The target is a biotin/lipoyl-binding protein from Staphylococcus aureus, possibly a single domain of it.

Target sequence: MTVVVLLAIGIAGFYFWNKTTSYITTDNAKVNGDQIKIASPASGQIKSLNVKQGDKLDKGDKVATVTVQGQDGETKDMELKMPQKGTIAKLDGMEGSMVQAGNPIAYAYNLDDLYVTANIDEK

Starting minibinder sequence: DPDDPNKVNITMGLNDKGKFYIIIFFRGEPFIFLFKDPKKQLKEIVRIVLKIGNISKKKEKELLKLISEKIEKVLKGETVVFDIDVN

Predicted starting complex, target first:
């Protein structure tokens, strides 16, 4: 039986030195997933934020409405939608906040499509 | 609050395959774990949380009770989101 205490000591040192690859030395429960970023394609103000952390959404579900300025100088509302199925893990935006084009206002993961990073240095 | 430097933010739930997931944020950095039997793996879960947040081991007993309670809610079908102060 392997004792978790020895792993904890090694993991602490490894995390501080190399933050992106530390999962190699943990138990087999750690997984990776591609982060889904929900960003406005245009700069504007977040009019409504229709999700919260932990919400499970399908592709096309509404995440937010952003008010942007159109070419004629009039404002118009643009809906931001989920690009694929996922669970909201973090919100960076809040209602009334300004958002710059391309900056994410929410982050999600598809928790059914997770993978383990290869960590074998031996055959 | 995933960005609060003094808090570990935790999301727990079941995915569509029925597997228990944990998403941990500390200082904006995400960590994702899957567990087959979170009730039997409670100590492992708590120790991972303590390590990620650099939290004193003195809080282990408190966190065992808190996280066990949250796991029970998740097993009933809830998704829970909560913060743990690192002090």

Every structure and binding effect described here is a computational prediction, not a measurement.

The first step mutates the starting binder with Thr11Ile + Lys40Arg. Thr11, on strand 1, hydrogen-bonds to the target's Gln53, while Lys40, on helix 1, has no steady target contact. After these mutations, the binder is predicted to show a gain in affinity, and this becomes the working design. Ile11 packs against the target's Gln53 and Ala89, Arg40 stays unengaged, and the binder's Lys17 loses a backbone hydrogen bond to target Asp112. A branched nonpolar side chain plausibly suits the methyl group of Ala89, though neither mutation is tested alone.

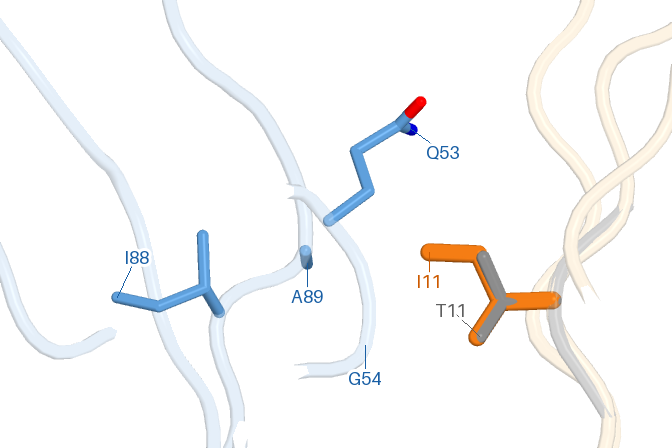
Thr11Ile near target Gln53 and Ala89, with the old binder laid onto the new pose, the old side chain in gray, the new one in orange and target residues in blue. Dashes in these pictures mark polar contacts in a single prediction; the text follows the consensus of the predictions, so the two can differ.

Step 2 is Ile11Trp + Val81Met. Ile11 rests on the target's Gln53 and Ala89, and Val81, on strand 4, also touches Gln53. When the pair is introduced into the working design, predicted binding declines sharply. The variant finds no reliable position on the target, so its contacts are unknown. Two larger side chains may crowd the same patch.

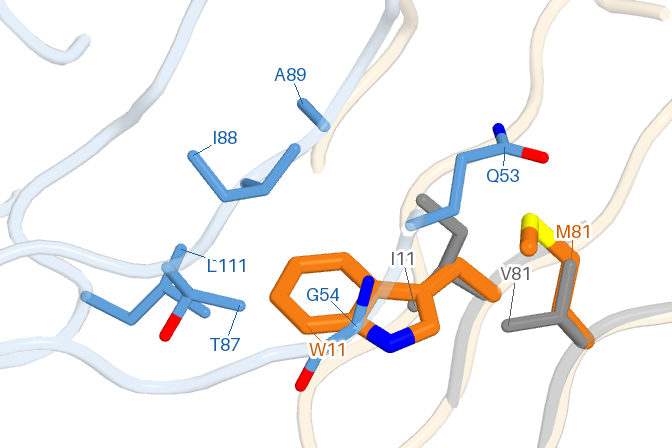
Ile11Trp + Val81Met, laid onto the earlier design's pose, near target Gln53, Gly54 and Ala89.

Step 3, Gln41Glu, changes a helix 1 residue with no lasting hold on the target. Bearing this mutation, the binder is expected to bind with about the same strength, so the working design keeps Gln41. The pose shifts, Glu41 packs against and hydrogen-bonds to target Asn28, and the binder's Leu34 forms a backbone hydrogen bond with target Ala29. The new bonds may only repay the cost of displacing water.

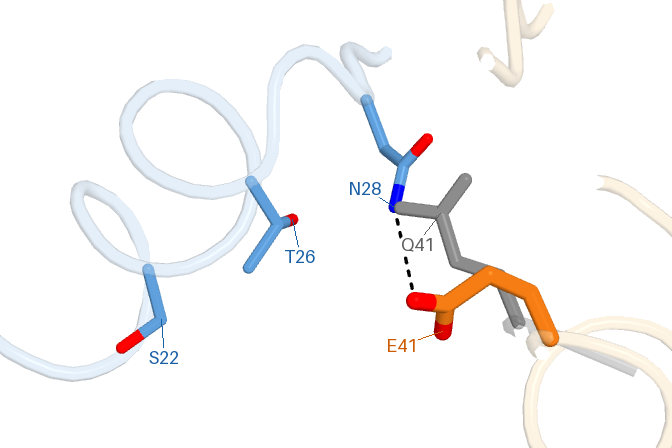
Gln41Glu with target Ser22, Thr26 and Asn28.

Step 4 combines Asn15Gly + Asp16Glu + Gly28Trp. Asn15 hydrogen-bonds to the backbone of target Leu111 and packs against Leu111 and Asp112. The neighboring loop residue, Asp16, forms salt bridges with target Lys56 and Lys85 and a backbone hydrogen bond to Asp112. Gly28, in another loop, only grazes target Lys90. After these mutations, the binder shows a large loss in computed affinity, and no dependable complex emerges. Removing the Asn15 side chain, lengthening the acid and putting a bulky ring in place of a flexible glycine could each contribute.

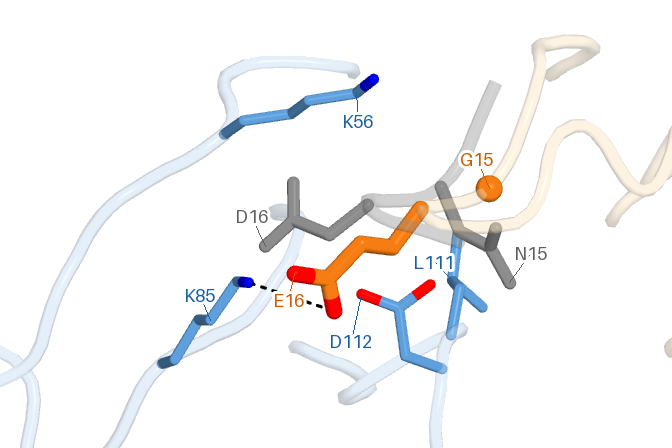
Asp16Glu and Asn15Gly with target Lys56, Lys85, Leu111 and Asp112.

Step 5 is Phe35Tyr, on strand 3, where the phenylalanine makes no consistent target contact. When it is introduced, modelled binding holds roughly steady, and the mutation is not kept. Tyr35 is no more engaged, so its hydroxyl apparently has nothing to offer here.

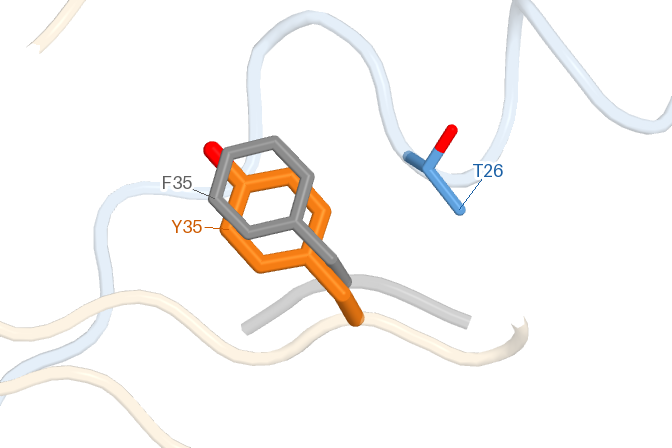
Phe35Tyr with target Thr26.

Step 6 tries Asn6Ser + Phe25Glu. Asn6 lies in a loop with no regular target partner, while Phe25, on strand 2, covers the target's Ala89 and Lys90. Bearing both mutations, the binder is predicted to bind far less strongly. Ser6 remains uninvolved. Glu25 packs against Lys90 and forms a salt bridge with it, but no longer reaches Ala89. The likely lesson is that a charge pair cannot replace the ring's nonpolar cover, although an effect of Ser6 is not excluded.

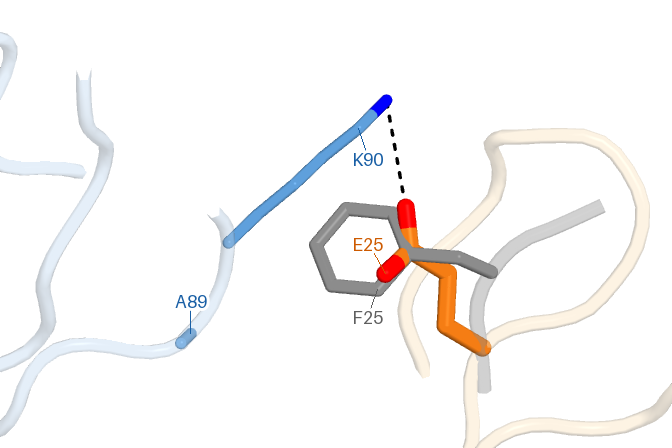
Phe25Glu with target Ala89 and Lys90.

Step 7 makes the single mutation Ile11Tyr, replacing the side chain that sits against the target's Gln53 and Ala89. After it, the binder is expected to show a steep loss in affinity relative to the working design. No trustworthy binding arrangement is found. Here the effect belongs to position 11 alone, and together with the tryptophan variant it suggests too little room for an aromatic ring.

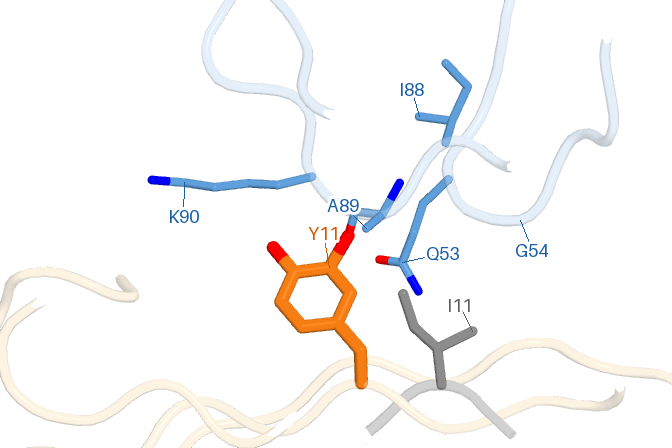
Ile11Tyr with target Gln53, Gly54, Ala89 and Lys90.

Step 8 is Pro2Ala + Ile11Met. Pro2, in the N-terminal loop, leans on target Lys90, and Ile11 on target Gln53 and Ala89. When these mutations enter the working design, predicted binding declines. Ala2 still touches Lys90, but Met11 trades Ala89 for Gly54. The backbone bond from binder Leu34 to target Ala29 appears, while the binder's Asn15, Ile23 and Thr79 lose their packing against Asp112, Leu111 and Gly54, respectively. The long, flexible methionine may fit less snugly than isoleucine, and losing the proline may also matter.

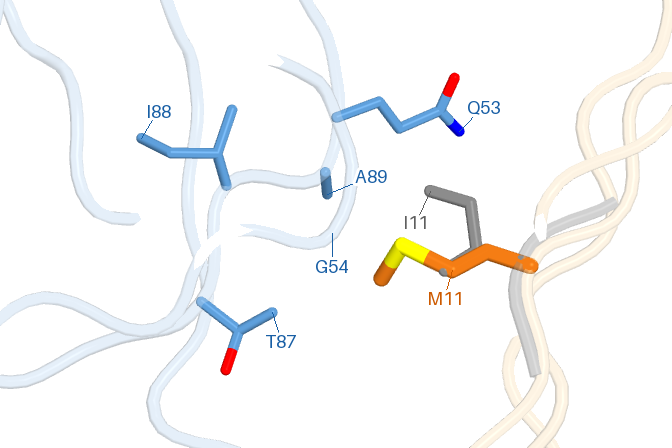
Ile11Met with target Gln53, Gly54 and Ala89.

Step 9, Tyr21Trp, alters a strand 2 residue that lies against target Leu111. Bearing the tryptophan, the binder has essentially unchanged predicted strength, and Tyr21 stays. The pose moves, Trp21 touches target Thr87 as well as Leu111, and binder Leu34 again bonds to the backbone of target Ala29. This site seems open enough to accept a larger ring without rewarding it.

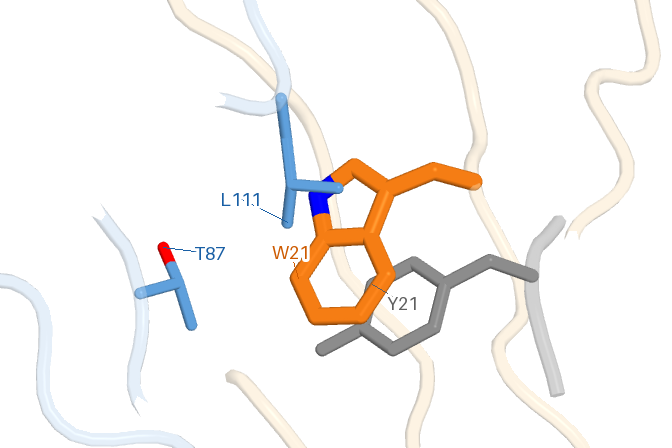
Tyr21Trp with target Thr87 and Leu111.

Step 10 pairs Ile11Pro + Leu34Ile. Ile11 contacts the target's Gln53 and Ala89, and Leu34, on strand 3, packs against its Val31 and Leu114. After the two mutations, the binder shows a major loss in modelled affinity. Pro11 only brushes its partners, and Ile34 keeps Leu114 but loses Val31. Both sites lose packing, and proline, which lacks a backbone NH, may also disturb strand 1.

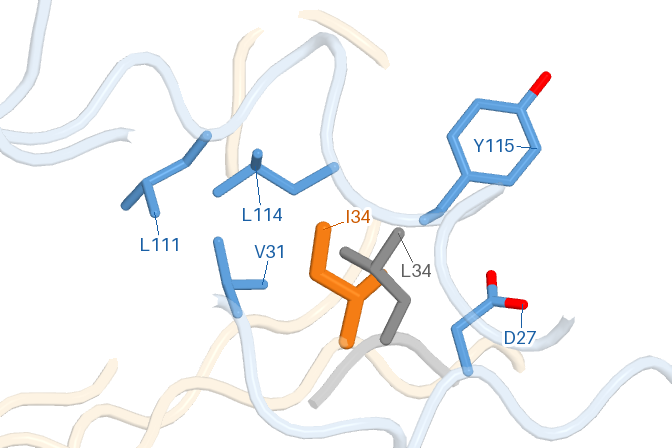
Leu34Ile with target Val31, Leu111 and Leu114.

Step 11 is Asp1Ser + Phe33Tyr + Glu44Ser. Asp1 has no stable target contact, Phe33 on strand 3 packs against target Ala29 and Lys30, and Glu44 on helix 1 skims target Thr26. When all three are introduced, predicted binding improves, and the variant becomes the working design. Neither serine holds onto the target, and Tyr33 packs against Lys30. The binder's Lys17 regains its backbone bond to target Asp112, and its Leu34 gains the one to Ala29. Glu44 lies near target Asp27 in the starting complex, so relief of charge repulsion is one possible cause, but the three effects cannot be separated.

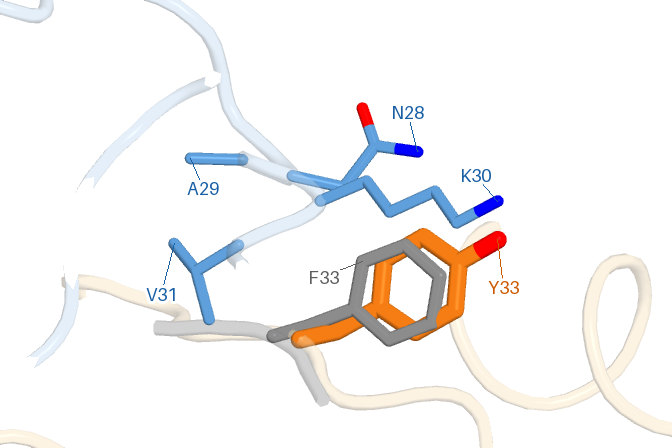
Phe33Tyr with target Asn28, Ala29, Lys30 and Val31.

Step 12 tests Phe25Leu + Leu34Tyr. Phe25 covers target Ala89 and Lys90, while Leu34 pairs with the backbone of target Ala29 and packs against Val31 and Leu114. Bearing these mutations, the binder is computed to bind less strongly. Leu25 makes only glancing contact. Tyr34 keeps the packing and hydrogen-bonds to the backbone of target Leu111, but loses the Ala29 bond. Elsewhere in the binder, Ile23 gains contact with Ala89, while Pro2 leaves Lys90 and Lys17 loses its backbone bond to Asp112. Thinner cover at position 25 and weaker strand pairing are both plausible causes.

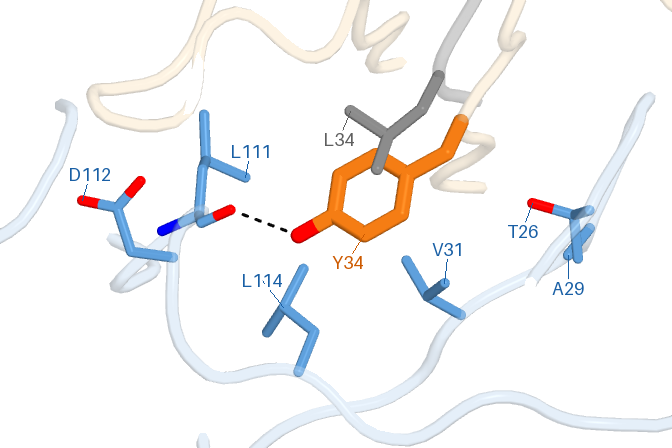
Leu34Tyr with target Ala29, Val31, Leu111 and Leu114.

Step 13 is Tyr21Phe + Pro30Tyr. Tyr21 rests on target Leu111, and Pro30, on strand 3, lightly touches target Tyr109. After these mutations, the binder is predicted to lose affinity relative to the working design. Phe21 retains Leu111. Tyr30 spreads over the target's Ala89, Lys90 and Tyr109, and the binder's Phe25 loses Ala89. The new ring may compete with Phe25 for the same surface, though the missing hydroxyl at position 21 could play a part.

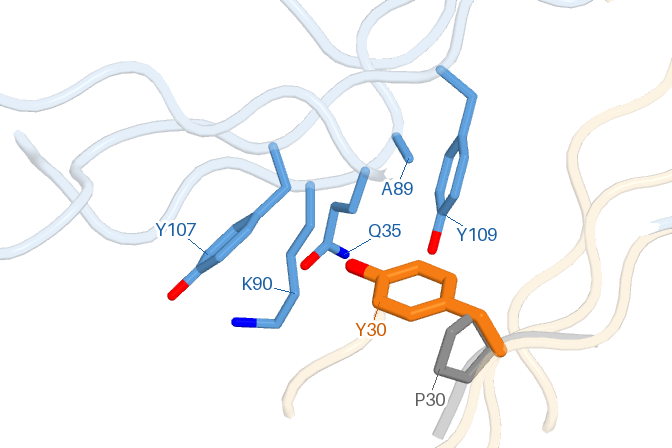
Pro30Tyr with target Ala89, Lys90 and Tyr109.

Step 14, Phe31Ser, replaces a strand 3 residue that scarcely meets target Lys30. When it is introduced, expected binding stays about level, and the working design retains Phe31. Ser31 is equally marginal, and the binder's Lys36 gains a salt bridge to target Asp27. The ring probably adds little to the interface.

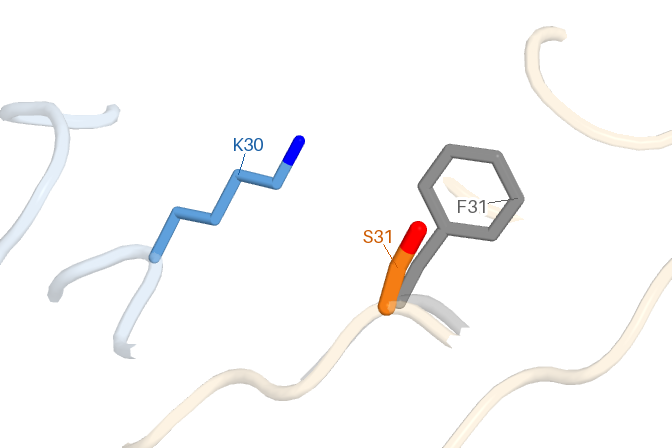
Phe31Ser with target Lys30.

Step 15 brings Pro2Ala + Phe35Leu + Val81Pro. In the current working design, Pro2 touches target Gln53 and Lys90, Phe35 touches Asn28, and Val81 touches Gln53. Bearing the three mutations, the binder is predicted to bind much less strongly. Ala2 loses steady contact, while Leu35 and Pro81 keep their partners. The binder's Gln41 gains a hydrogen bond to Asn28, and its Lys17 loses the backbone bond to Asp112. These changes hardly explain so large a drop, and proline may be straining strand 4.

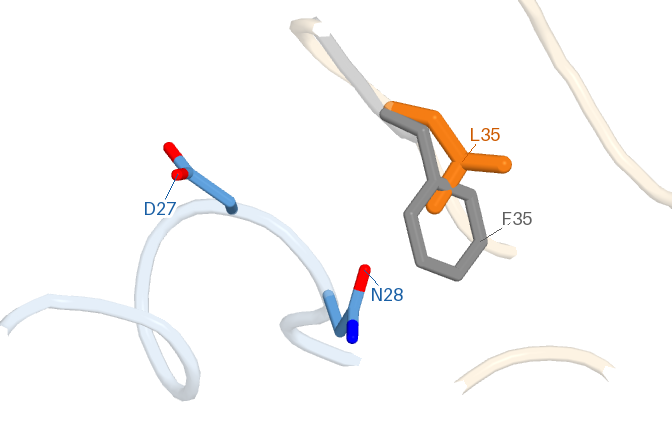
Phe35Leu near target Asp27 and Asn28, with the old binder laid onto the new pose.

Step 16 is Ile32Met. Ile32, on strand 3, pairs backbone to backbone with target Val31 and packs against Val31 and Tyr109. After this mutation, the binder shows a gain in predicted affinity and becomes the working design. Met32 preserves those contacts and also reaches target Asn32. Farther along the binder, Phe35 packs against target Ile120, and the Lys36 backbone hydrogen-bonds to target Asp27 and Asn28. The longer, unbranched side chain may let the strand settle more fully along the target.

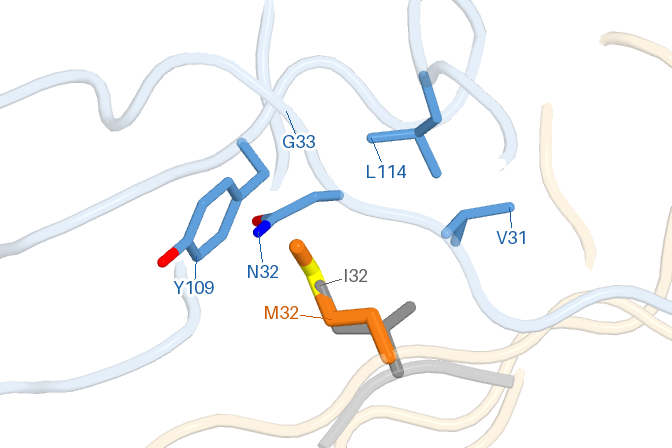
Ile32Met with target Val31, Asn32 and Tyr109.

The best design overall carries Asp1Ser + Thr11Ile + Ile32Met + Phe33Tyr + Lys40Arg + Glu44Ser. Its interface is modelled with confidence, and it is predicted to bind far better than the starting binder.

Final sequence: SPDDPNKVNIIMGLNDKGKFYIIIFFRGEPFMYLFKDPKRQLKSIVRIVLKIGNISKKKEKELLKLISEKIEKVLKGETVVFDIDVN

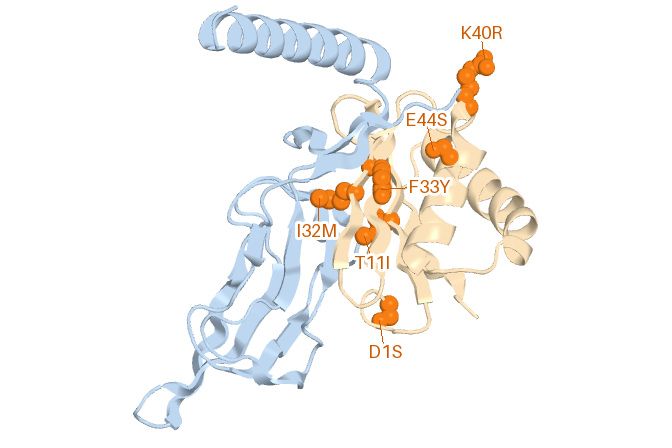
The whole final complex, with the target in pale blue, the binder in pale orange and the side chains that differ from the start as orange spheres.

For this target, the predictions favor a binder strand running along target Asp27 to Val31, held by backbone hydrogen bonds from binder positions 32, 34 and 36. Position 32 does better with methionine than isoleucine against the target's Val31, Asn32 and Tyr109, and leucine remains the choice at 34 against Val31 and Leu114. Beside target Gln53 and Ala89, position 11 favors a compact, branched nonpolar residue, with phenylalanine at 25 covering Ala89 and Lys90. Target Leu111 accepts tyrosine or tryptophan at 21. The binder's Asn15 and Asp16 supply hydrogen bonds and a salt bridge around target Leu111, Asp112 and Lys85, and appear worth keeping.

The predictions argue against aromatic rings at 11. With less certainty, because these mutations come in combinations, they also disfavor proline at 11 or 81, a charged or smaller residue at 25, a ring at 30, and an acid at 44 near target Asp27. An added contact is not enough in itself, since several variants gain a hydrogen bond or salt bridge with no predicted benefit.